# Nanobody side chains against a histidine kinase/HSP90-like ATPase domain

The target is a histidine kinase/HSP90-like ATPase domain-containing protein from Planctomycetota.

Target sequence: MSHHWIDPKACQSLAILVETVSCALLTQHSSPICVEVDVEPELPVPGDGEKIADLVRNMVGQAIEHMGSKGGELMITAVDSATGVELEIADSGPALEERHTTIPFAAAALGAKVRWQNCPQGGVAATVAFRPQAGASRMAA

Starting nanobody, numbered sequentially like the target: QVQLVESGGGLVQAGGSLRLSCAASGFTFDDALMAWYRQAPGKEREWVAAIYVEDGGTKYADSVKGRFTISRDNAKNTVYLQMNSLKPEDTAVYYCYVQAEDFYWGQGTQVTVSA

Modelled complex:
Amino acid sequence: MSHHWIDPKACQSLAILVETVSCALLTQHSSPICVEVDVEPELPVPGDGEKIADLVRNMVGQAIEHMGSKGGELMITAVDSATGVELEIADSGPALEERHTTIPFAAAALGAKVRWQNCPQGGVAATVAFRPQAGASRMAA
Amino acid sequence: QVQLVESGGGLVQAGGSLRLSCAASGFTFDDALMAWYRQAPGKEREWVAAIYVEDGGTKYADSVKGRFTISRDNAKNTVYLQMNSLKPEDTAVYYCYVQAEDFYWGQGTQVTVSA
């Protein structure tokens, strides 16, 4: 098989892509981090998979770094709406005022919007809004 | 309130150079990611280059790496795209883009590279 045929599940499912990237980062991390991924298995990767993997790697990497050696909790969710897919990466680390966040270059490459917000119960949520995919007929309620 | 005004486009022969400018106003410049995109006739808009305004870090699309340079002048709130060794396939409308608290596009400037 050519390099083009790698892993159709990783190329097709946002849930699998997020799980794979996050797991790879966590195997290199020594702090205790509990990860939960709550993304519909059928939700397609909303654009170029390599660029989205780079984006997720950067965003999850930032969250892991901010939680530090103490570790914590990481919660990843996504919704498919009329305006496109939104991915949320929430960590239990310090408030935004105590961290430096960086918009990844992959966000520019994808035309994706990235925002950070303090969570009401502590920690920070990063939200990535992907551009609507051409010809997509799926609508969020 | 936010305005992005591109300039510097035009007609140039292959192998030539152009410098695009994007003058920006109406946002806090120090946390912004600014970028250039381009759209050729009949094609989707594609990313070309990006720069972090605060620290000057840059990244380029593979198709322009080594030929194009993105830079900024924070005193003038301006981002530049120096385009060298231009090829006919670089012909497109070039758009300035900023991502800060919100996202904005310029109206675009035409670059045409003749053989």

Every structure here is modelled, and every effect on binding is a computed judgment of that model, not a measurement.

## The CDRs along the target's Ile103 to Arg115

The starting design is the first template, and the first mutant changes its Tyr52 to Phe, Asp102 to Ser and Phe103 to Ser. Tyr52 lies against target Thr102, Ile103 and Phe105, hydrogen bonding to the backbone of the latter two. Asp102 forms a salt bridge with target Arg115, and Phe103 rests on target Lys113. The mutant ranks far worse, with no reliable binding pose. Removing a hydroxyl, a charge and a ring together leaves the cause open.

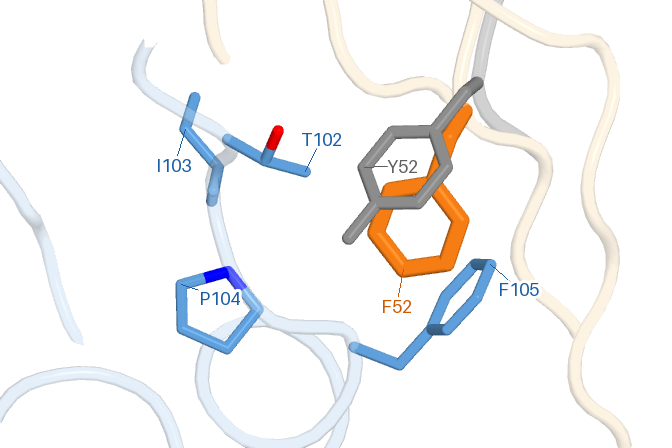
Tyr52 to Phe, overlaid on the template's pose near target Thr102 to Phe105, with the old side chain gray, the new one orange and the target blue. The close-ups each come from a single predicted structure, whose polar contacts are dashed; the text goes by what most predictions agree on, which may be fewer bonds.

Next come Leu33 to Ile, Gly57 to Tyr and Tyr97 to Phe. Leu33 contacts target Ile103 and Phe105, while Gly57 and Tyr97 only graze target Phe105 and Ala112, respectively. The calculation strongly disfavors this combination and cannot place it with confidence. A bulky ring replacing glycine could cause crowding, as could isoleucine's branch near the backbone.

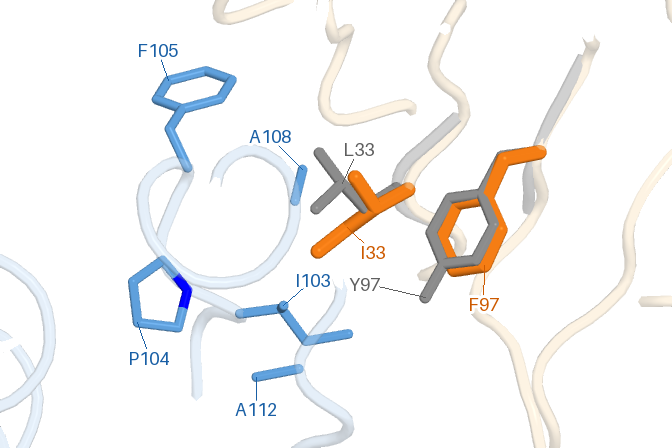
Leu33 to Ile and Tyr97 to Phe, overlaid on the template's pose near target Ile103, Phe105, Ala108 and Ala112.

Another mutant takes Glu54 to Pro, Lys59 to Phe and Phe103 to Leu. Glu54 brushes target His100, Lys59 leans on target Phe105, and Phe103 covers target Lys113. It underperforms badly in silico, again without a dependable pose. Proline may distort CDR2, or leucine may be a poor substitute for a flat ring.

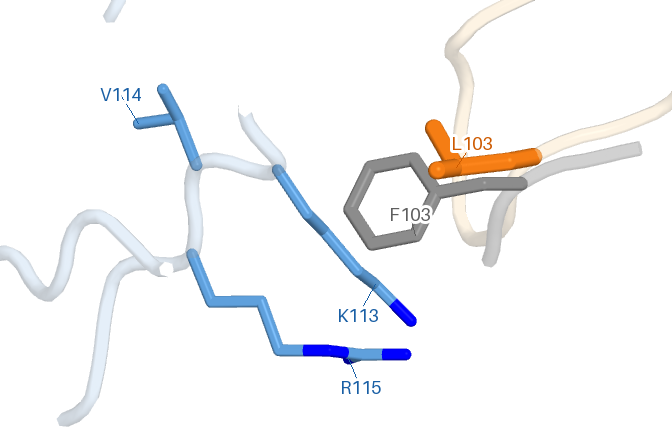
Phe103 to Leu beside target Lys113, Val114 and Arg115.

## Around the target's Phe105

Ala35 to Gly, Gly57 to Ser and Thr58 to Ile alter residues with only glancing contacts, the first with target Ala108 and the others with target Phe105. This mutant ranks better and becomes the template. Ser57 now sits against Phe105, Ile58 remains peripheral, and Gly35 has no lasting contact. Elsewhere, binder Tyr97 meets target Ala108, and binder Gln99 hydrogen bonds to the backbone of target Ala108 and Ala112. The smaller residue at 35 may let CDR3 settle closer, but no change is tested alone.

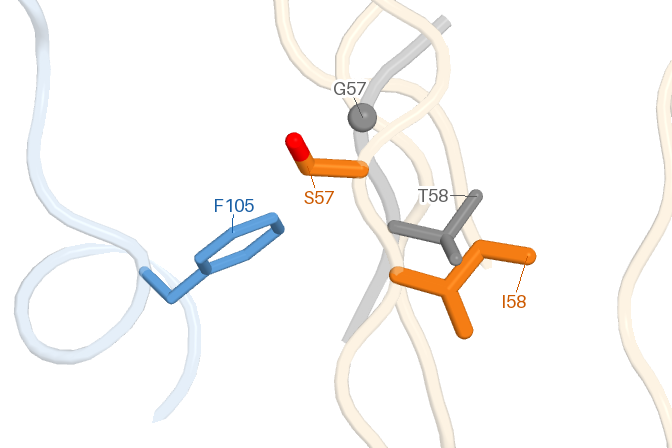
Gly57 to Ser and Thr58 to Ile beside target Phe105.

## CDR3 and the target's Ala108 to Lys113

Gln99 to Leu is paired with Phe103 to Ala. Gln99 makes those backbone bonds and touches target Ile103, while Phe103 now spans target Ala108, Gly111, Ala112 and Lys113. The pair ranks far below the template, and its pose is uncertain. Either the lost amide or the lost ring could be responsible.

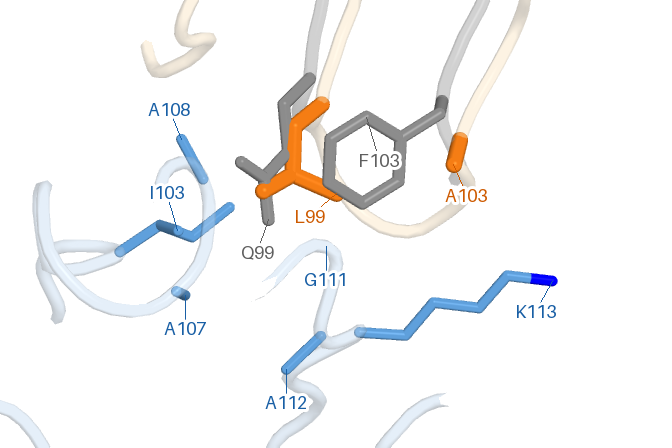
Gln99 to Leu and Phe103 to Ala near target Ile103, Ala108, Ala112 and Lys113.

The next changes are Glu54 to Asp and Phe103 to Met. In this template Glu54 hydrogen bonds to target His100, and Phe103 covers the patch from target Ala108 to Lys113. The mutant is heavily disfavored by the calculation. The shorter Asp54 hardly reaches His100, and Met103 keeps no stable contact. Binder Gln99 loses its bond to target Ala108, and binder Asp102 its salt bridge, now with target Lys113. Flexible methionine may not brace CDR3 as a ring does.

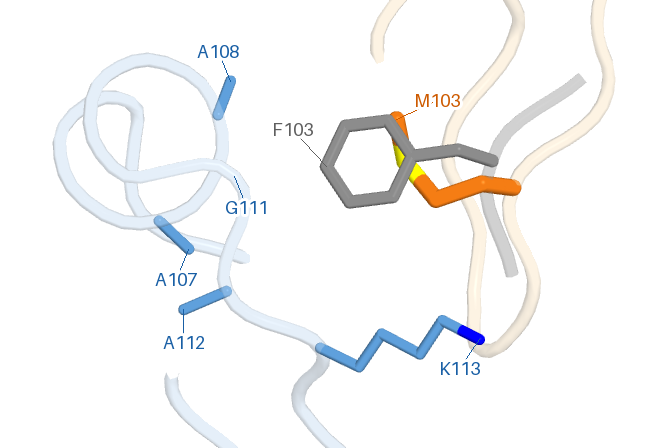
Phe103 to Met beside target Ala108, Gly111, Ala112 and Lys113.

Glu54 to Ser and Phe103 to Ser replace the same partners of target His100 and the Lys113 patch. In silico, this version underperforms by a wide margin. Ser54 loses touch with the target, and Ser103 just skims Lys113. Both backbone bonds from binder Gln99 disappear, along with the Asp102 salt bridge. Serine is probably too short for either role.

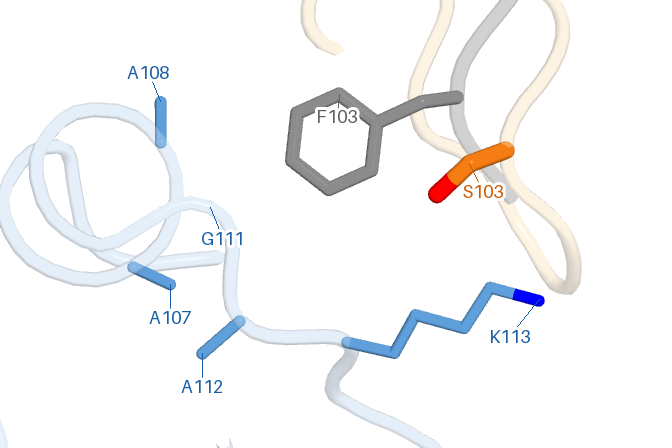
Phe103 to Ser beside target Ala108, Gly111, Ala112 and Lys113.

Lys59 to Leu and Tyr97 to Gln change residues that rest on target Phe105 and Ala108, respectively. The result ranks much worse. Leu59 still meets Phe105, but Gln97 makes no consistent contact, and binder Gln99 loses its bond to Ala108. This points toward the missing ring at 97, since a polar amide is a poor match for alanine's methyl group, though Leu59 may contribute.

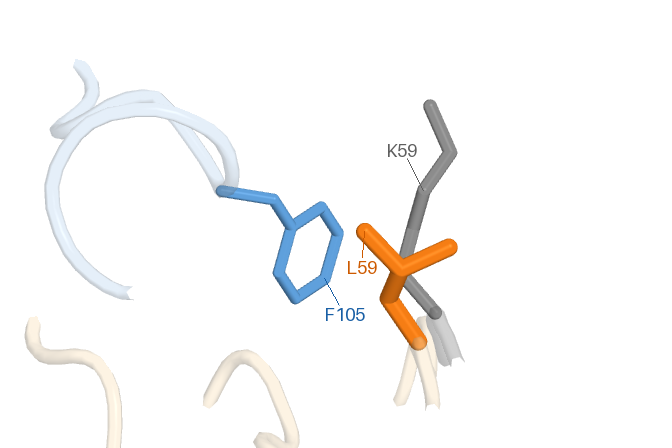
Lys59 to Leu beside target Phe105.

Glu101 to Phe accompanies Phe103 to Val. Glu101 lies along target Arg115, and Phe103 along the Lys113 patch. The calculation disfavors the mutant sharply and finds no convincing pose. It gives up an acid beside a positive charge, and valine probably covers too little of the patch.

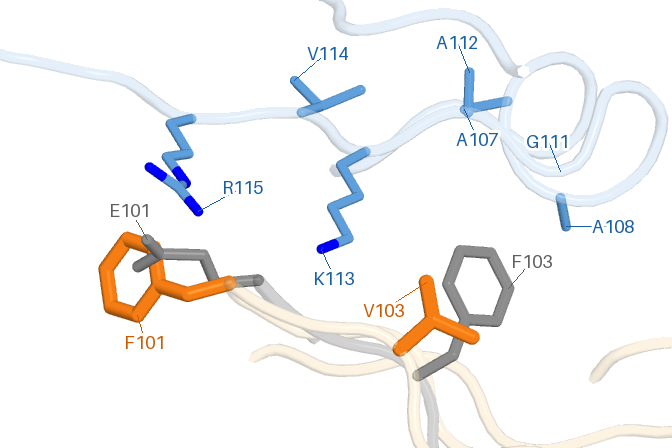
Glu101 to Phe and Phe103 to Val along target Ala107, Ala108 and Gly111 to Arg115.

## CDR2 beside the target's Thr102

Ile51 to Leu and Tyr52 to Pro change neighbors in CDR2. Ile51 is at the fringe of target Phe105, while Tyr52 contacts target Thr102 and Phe105. This mutant ranks far worse and cannot be positioned reliably. Proline restricts the backbone and lacks an amide hydrogen, so it may disturb the strand leading into the loop.

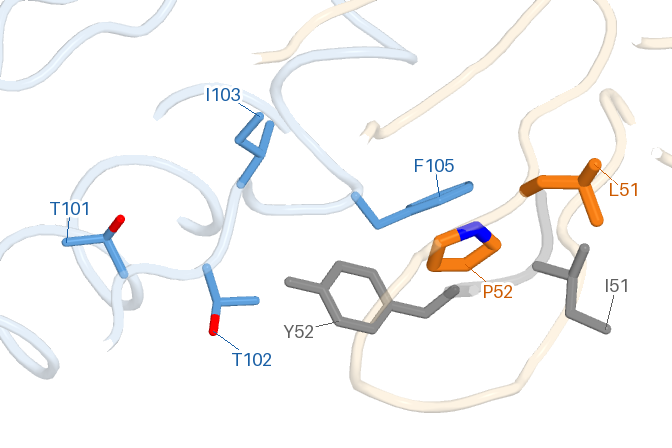
Ile51 to Leu and Tyr52 to Pro near target Thr101, Thr102, Ile103 and Phe105.

## The target's Ile103, alanines and exposed backbone

Tyr97 to Phe and Gln99 to Leu now appear together. Tyr97 touches target Ala108, while Gln99 contacts target Ile103 and bonds to the backbone of target Ala108 and Ala112. The mutant outperforms the template in silico and replaces it. Phe97 keeps its contact, and Leu99 nestles against target Ile103, Ala107 and Ala108. Nonpolar packing apparently makes up for the lost hydrogen bonds. Both changes occurred in poorly ranked mutants, which suggests that their companions there, such as Ala103, caused the trouble.

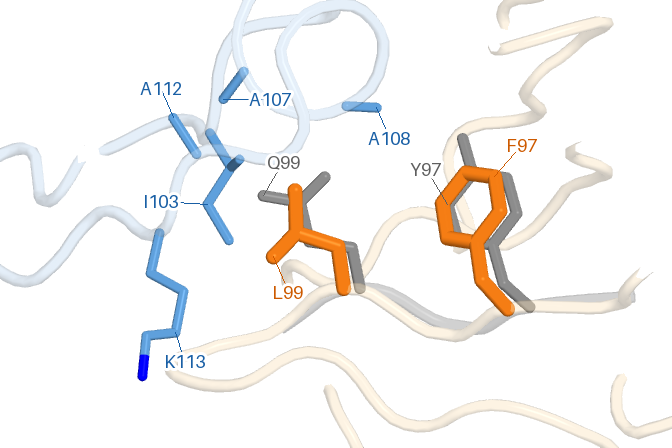
Tyr97 to Phe and Gln99 to Leu near target Ile103, Ala107, Ala108 and Ala112.

Ala100 to Leu comes with Phe103 to Asn. Ala100 lightly touches target Ile103 and Val114, and Phe103 lies over target Gly111, Ala112 and Lys113. The pair is strongly disfavored by the calculation. Leu100 gains no new contact, Asn103 only grazes Gly111, and the binder's framework Tyr37 loses hydrogen bonds to the backbone of target Ala109 and Gly111. A ring at 103 may help hold that neighboring framework contact in place.

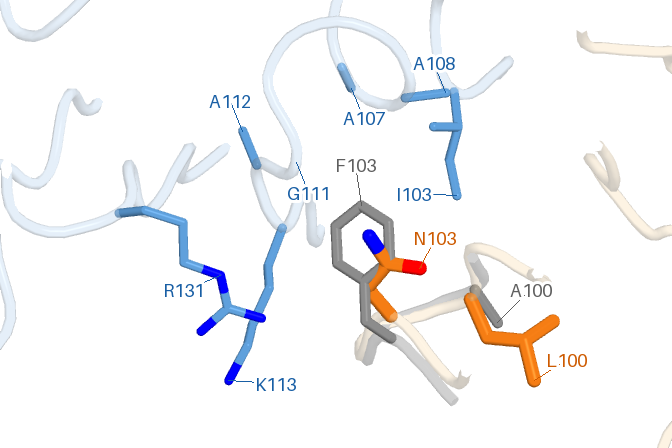
Ala100 to Leu and Phe103 to Asn near target Ile103, Gly111, Ala112 and Lys113.

Tyr52 to Gln is combined with Phe103 to Trp. Tyr52 rests on target Thr102 and Phe105, and Phe103 on target Gly111 to Lys113. The calculation favors this mutant, making it the new template. Trp103 extends the coverage to target Ala108 and hydrogen bonds to the backbone of Ala112. Gln52 makes only faint contacts, and binder Asp102 no longer presses against Lys113. The indole, with its broad face and NH donor, is the likelier source of the gain, although it is not tested alone.

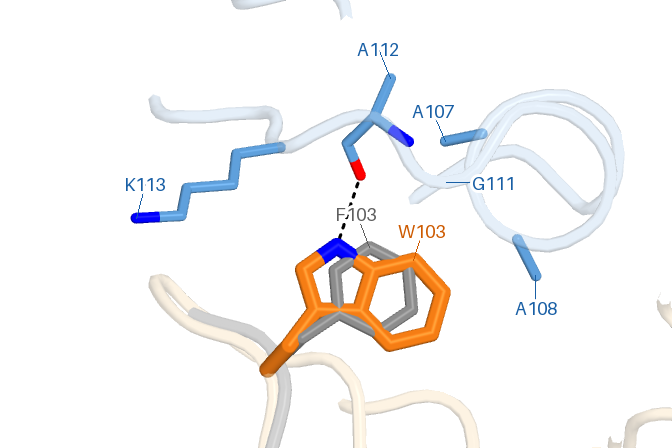
Phe103 to Trp beside target Ala108, Gly111, Ala112 and Lys113.

## CDR1 and CDR2 facing the target's Ile103 and Phe105

Leu33 to Trp and Ala50 to Leu enlarge two residues touching target Phe105, with Leu33 also meeting target Ile103. The mutant ranks worse. Trp33 bonds to the backbone of Ile103 and adds target Pro104 and Ala108, Leu50 also reaches Ala108, and binder Asp31 engages target Thr102 and Ile103. However, binder Trp47 and Trp103 lose Ala108, and binder Ser57 loses Phe105. The added bulk seems to build new contacts by displacing useful ones.

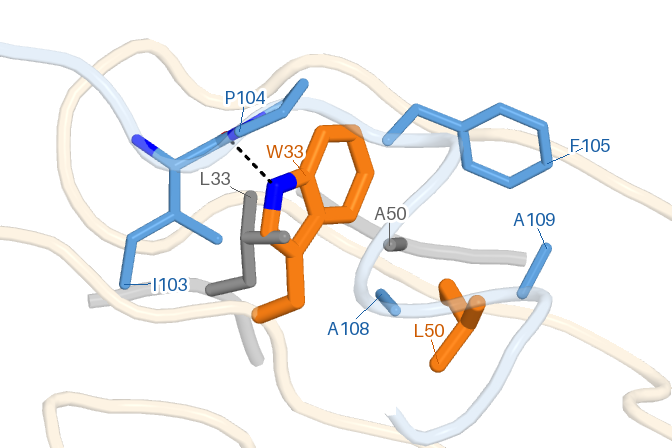
Leu33 to Trp and Ala50 to Leu near target Ile103, Pro104, Phe105 and Ala108.

## From the target's His100 to Lys113

Glu54 to Ala and Trp103 to Ala trim two side chains. Glu54 lies against target His100 and hydrogen bonds to it, while Trp103 covers the Lys113 patch and bonds to target Ala112. The mutant underperforms severely in silico. Neither alanine holds a contact and the pose moves, costing binder Tyr37 its bonds to target Ala109 and Gly111, and binder Ser57 its contact with target Phe105. One or both original residues probably help fix the nanobody's orientation.

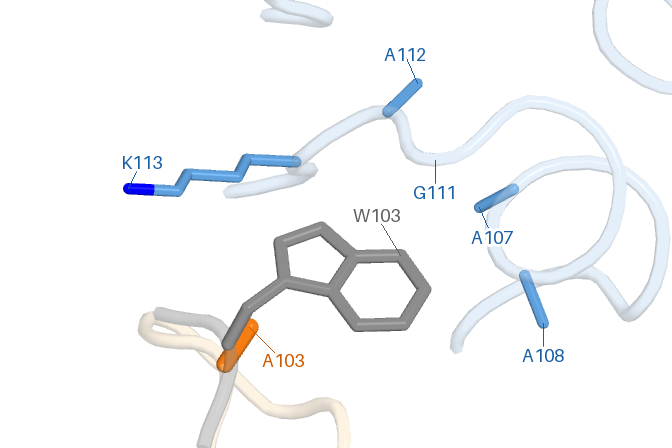
Trp103 to Ala beside target Ala108, Gly111, Ala112 and Lys113.

Lys59 to Ile and Trp103 to His replace a partner of target Phe105 and the indole over target Ala108 to Lys113. This mutant ranks far lower, with no trustworthy pose. Histidine offers a ring and an NH but may be too small and polar. Isoleucine also lacks lysine's reach and charge, so the cause is unresolved.

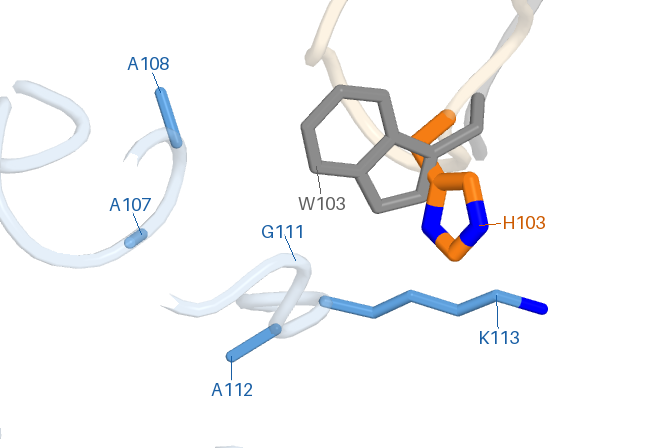
Trp103 to His beside target Ala108, Gly111, Ala112 and Lys113.

Asp31 to Gln, Leu99 to Asn and Ala100 to Ser follow. Asp31 skims target Thr101 and Ile103, Ala100 skims target Ile103 and Val114, and Leu99 fits against target Ile103, Ala107 and Ala108. The calculation disfavors the trio by a large margin. Gln31 and Ser100 remain marginal, while Asn99 keeps Ile103 and bonds to the backbone of target Ala112 but leaves Ala107 and Ala108. The pose shifts, and binder Tyr37 loses its bond to target Ala109. The new hydrogen bond probably cannot repay the lost nonpolar packing.

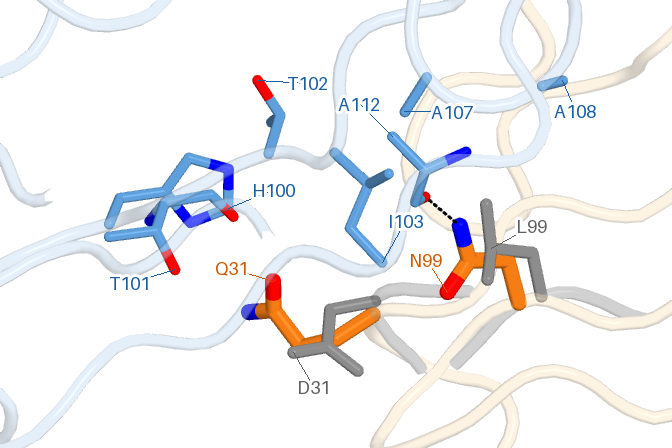
Asp31 to Gln and Leu99 to Asn near target Thr101, Ile103, Ala107, Ala108 and Ala112.

## What this surface asks of a binder

The best design carries Ala35 to Gly, Tyr52 to Gln, Gly57 to Ser, Thr58 to Ile, Tyr97 to Phe, Gln99 to Leu and Phe103 to Trp. It ranks far better than the start, and its interface is predicted with confidence.

Final sequence: QVQLVESGGGLVQAGGSLRLSCAASGFTFDDALMGWYRQAPGKEREWVAAIQVEDGSIKYADSVKGRFTISRDNAKNTVYLQMNSLKPEDTAVYYCFVLAEDWYWGQGTQVTVSA

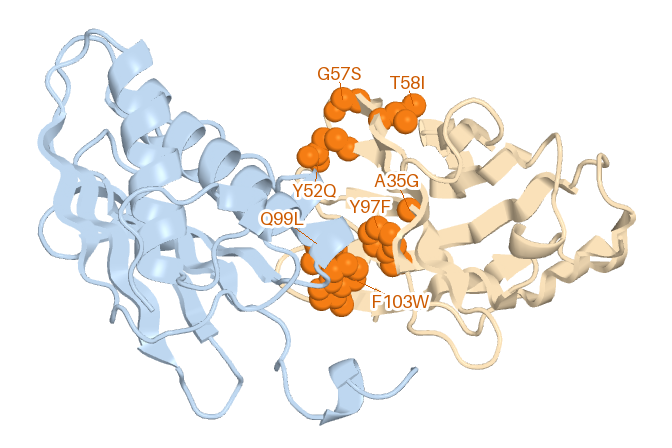
The final complex, with the target pale blue, the binder pale orange and side chains that differ from the start as orange spheres.

The predictions favor nonpolar cover for target Ile103, Phe105, Ala107 and Ala108. Binder Leu33, Ala50, Ser57 and Lys59 surround Phe105, while binder Trp47, Phe97 and Leu99 meet Ala108. At binder position 103 they favor a large aromatic, with tryptophan in the best design. Polar partners complete the modelled interface: binder Tyr37 bonds to the backbone of target Ala108, Ala109 and Gly111, Glu54 reaches target His100, and Asp102 pairs with target Lys113.

The predictions argue against anything but Phe or Trp among the residues tried at binder position 103. They also caution against proline in CDR2, glutamine at 97, asparagine at 99, and added bulk at both 33 and 50. Because every mutant combines changes, these preferences remain inferences from the overall pattern.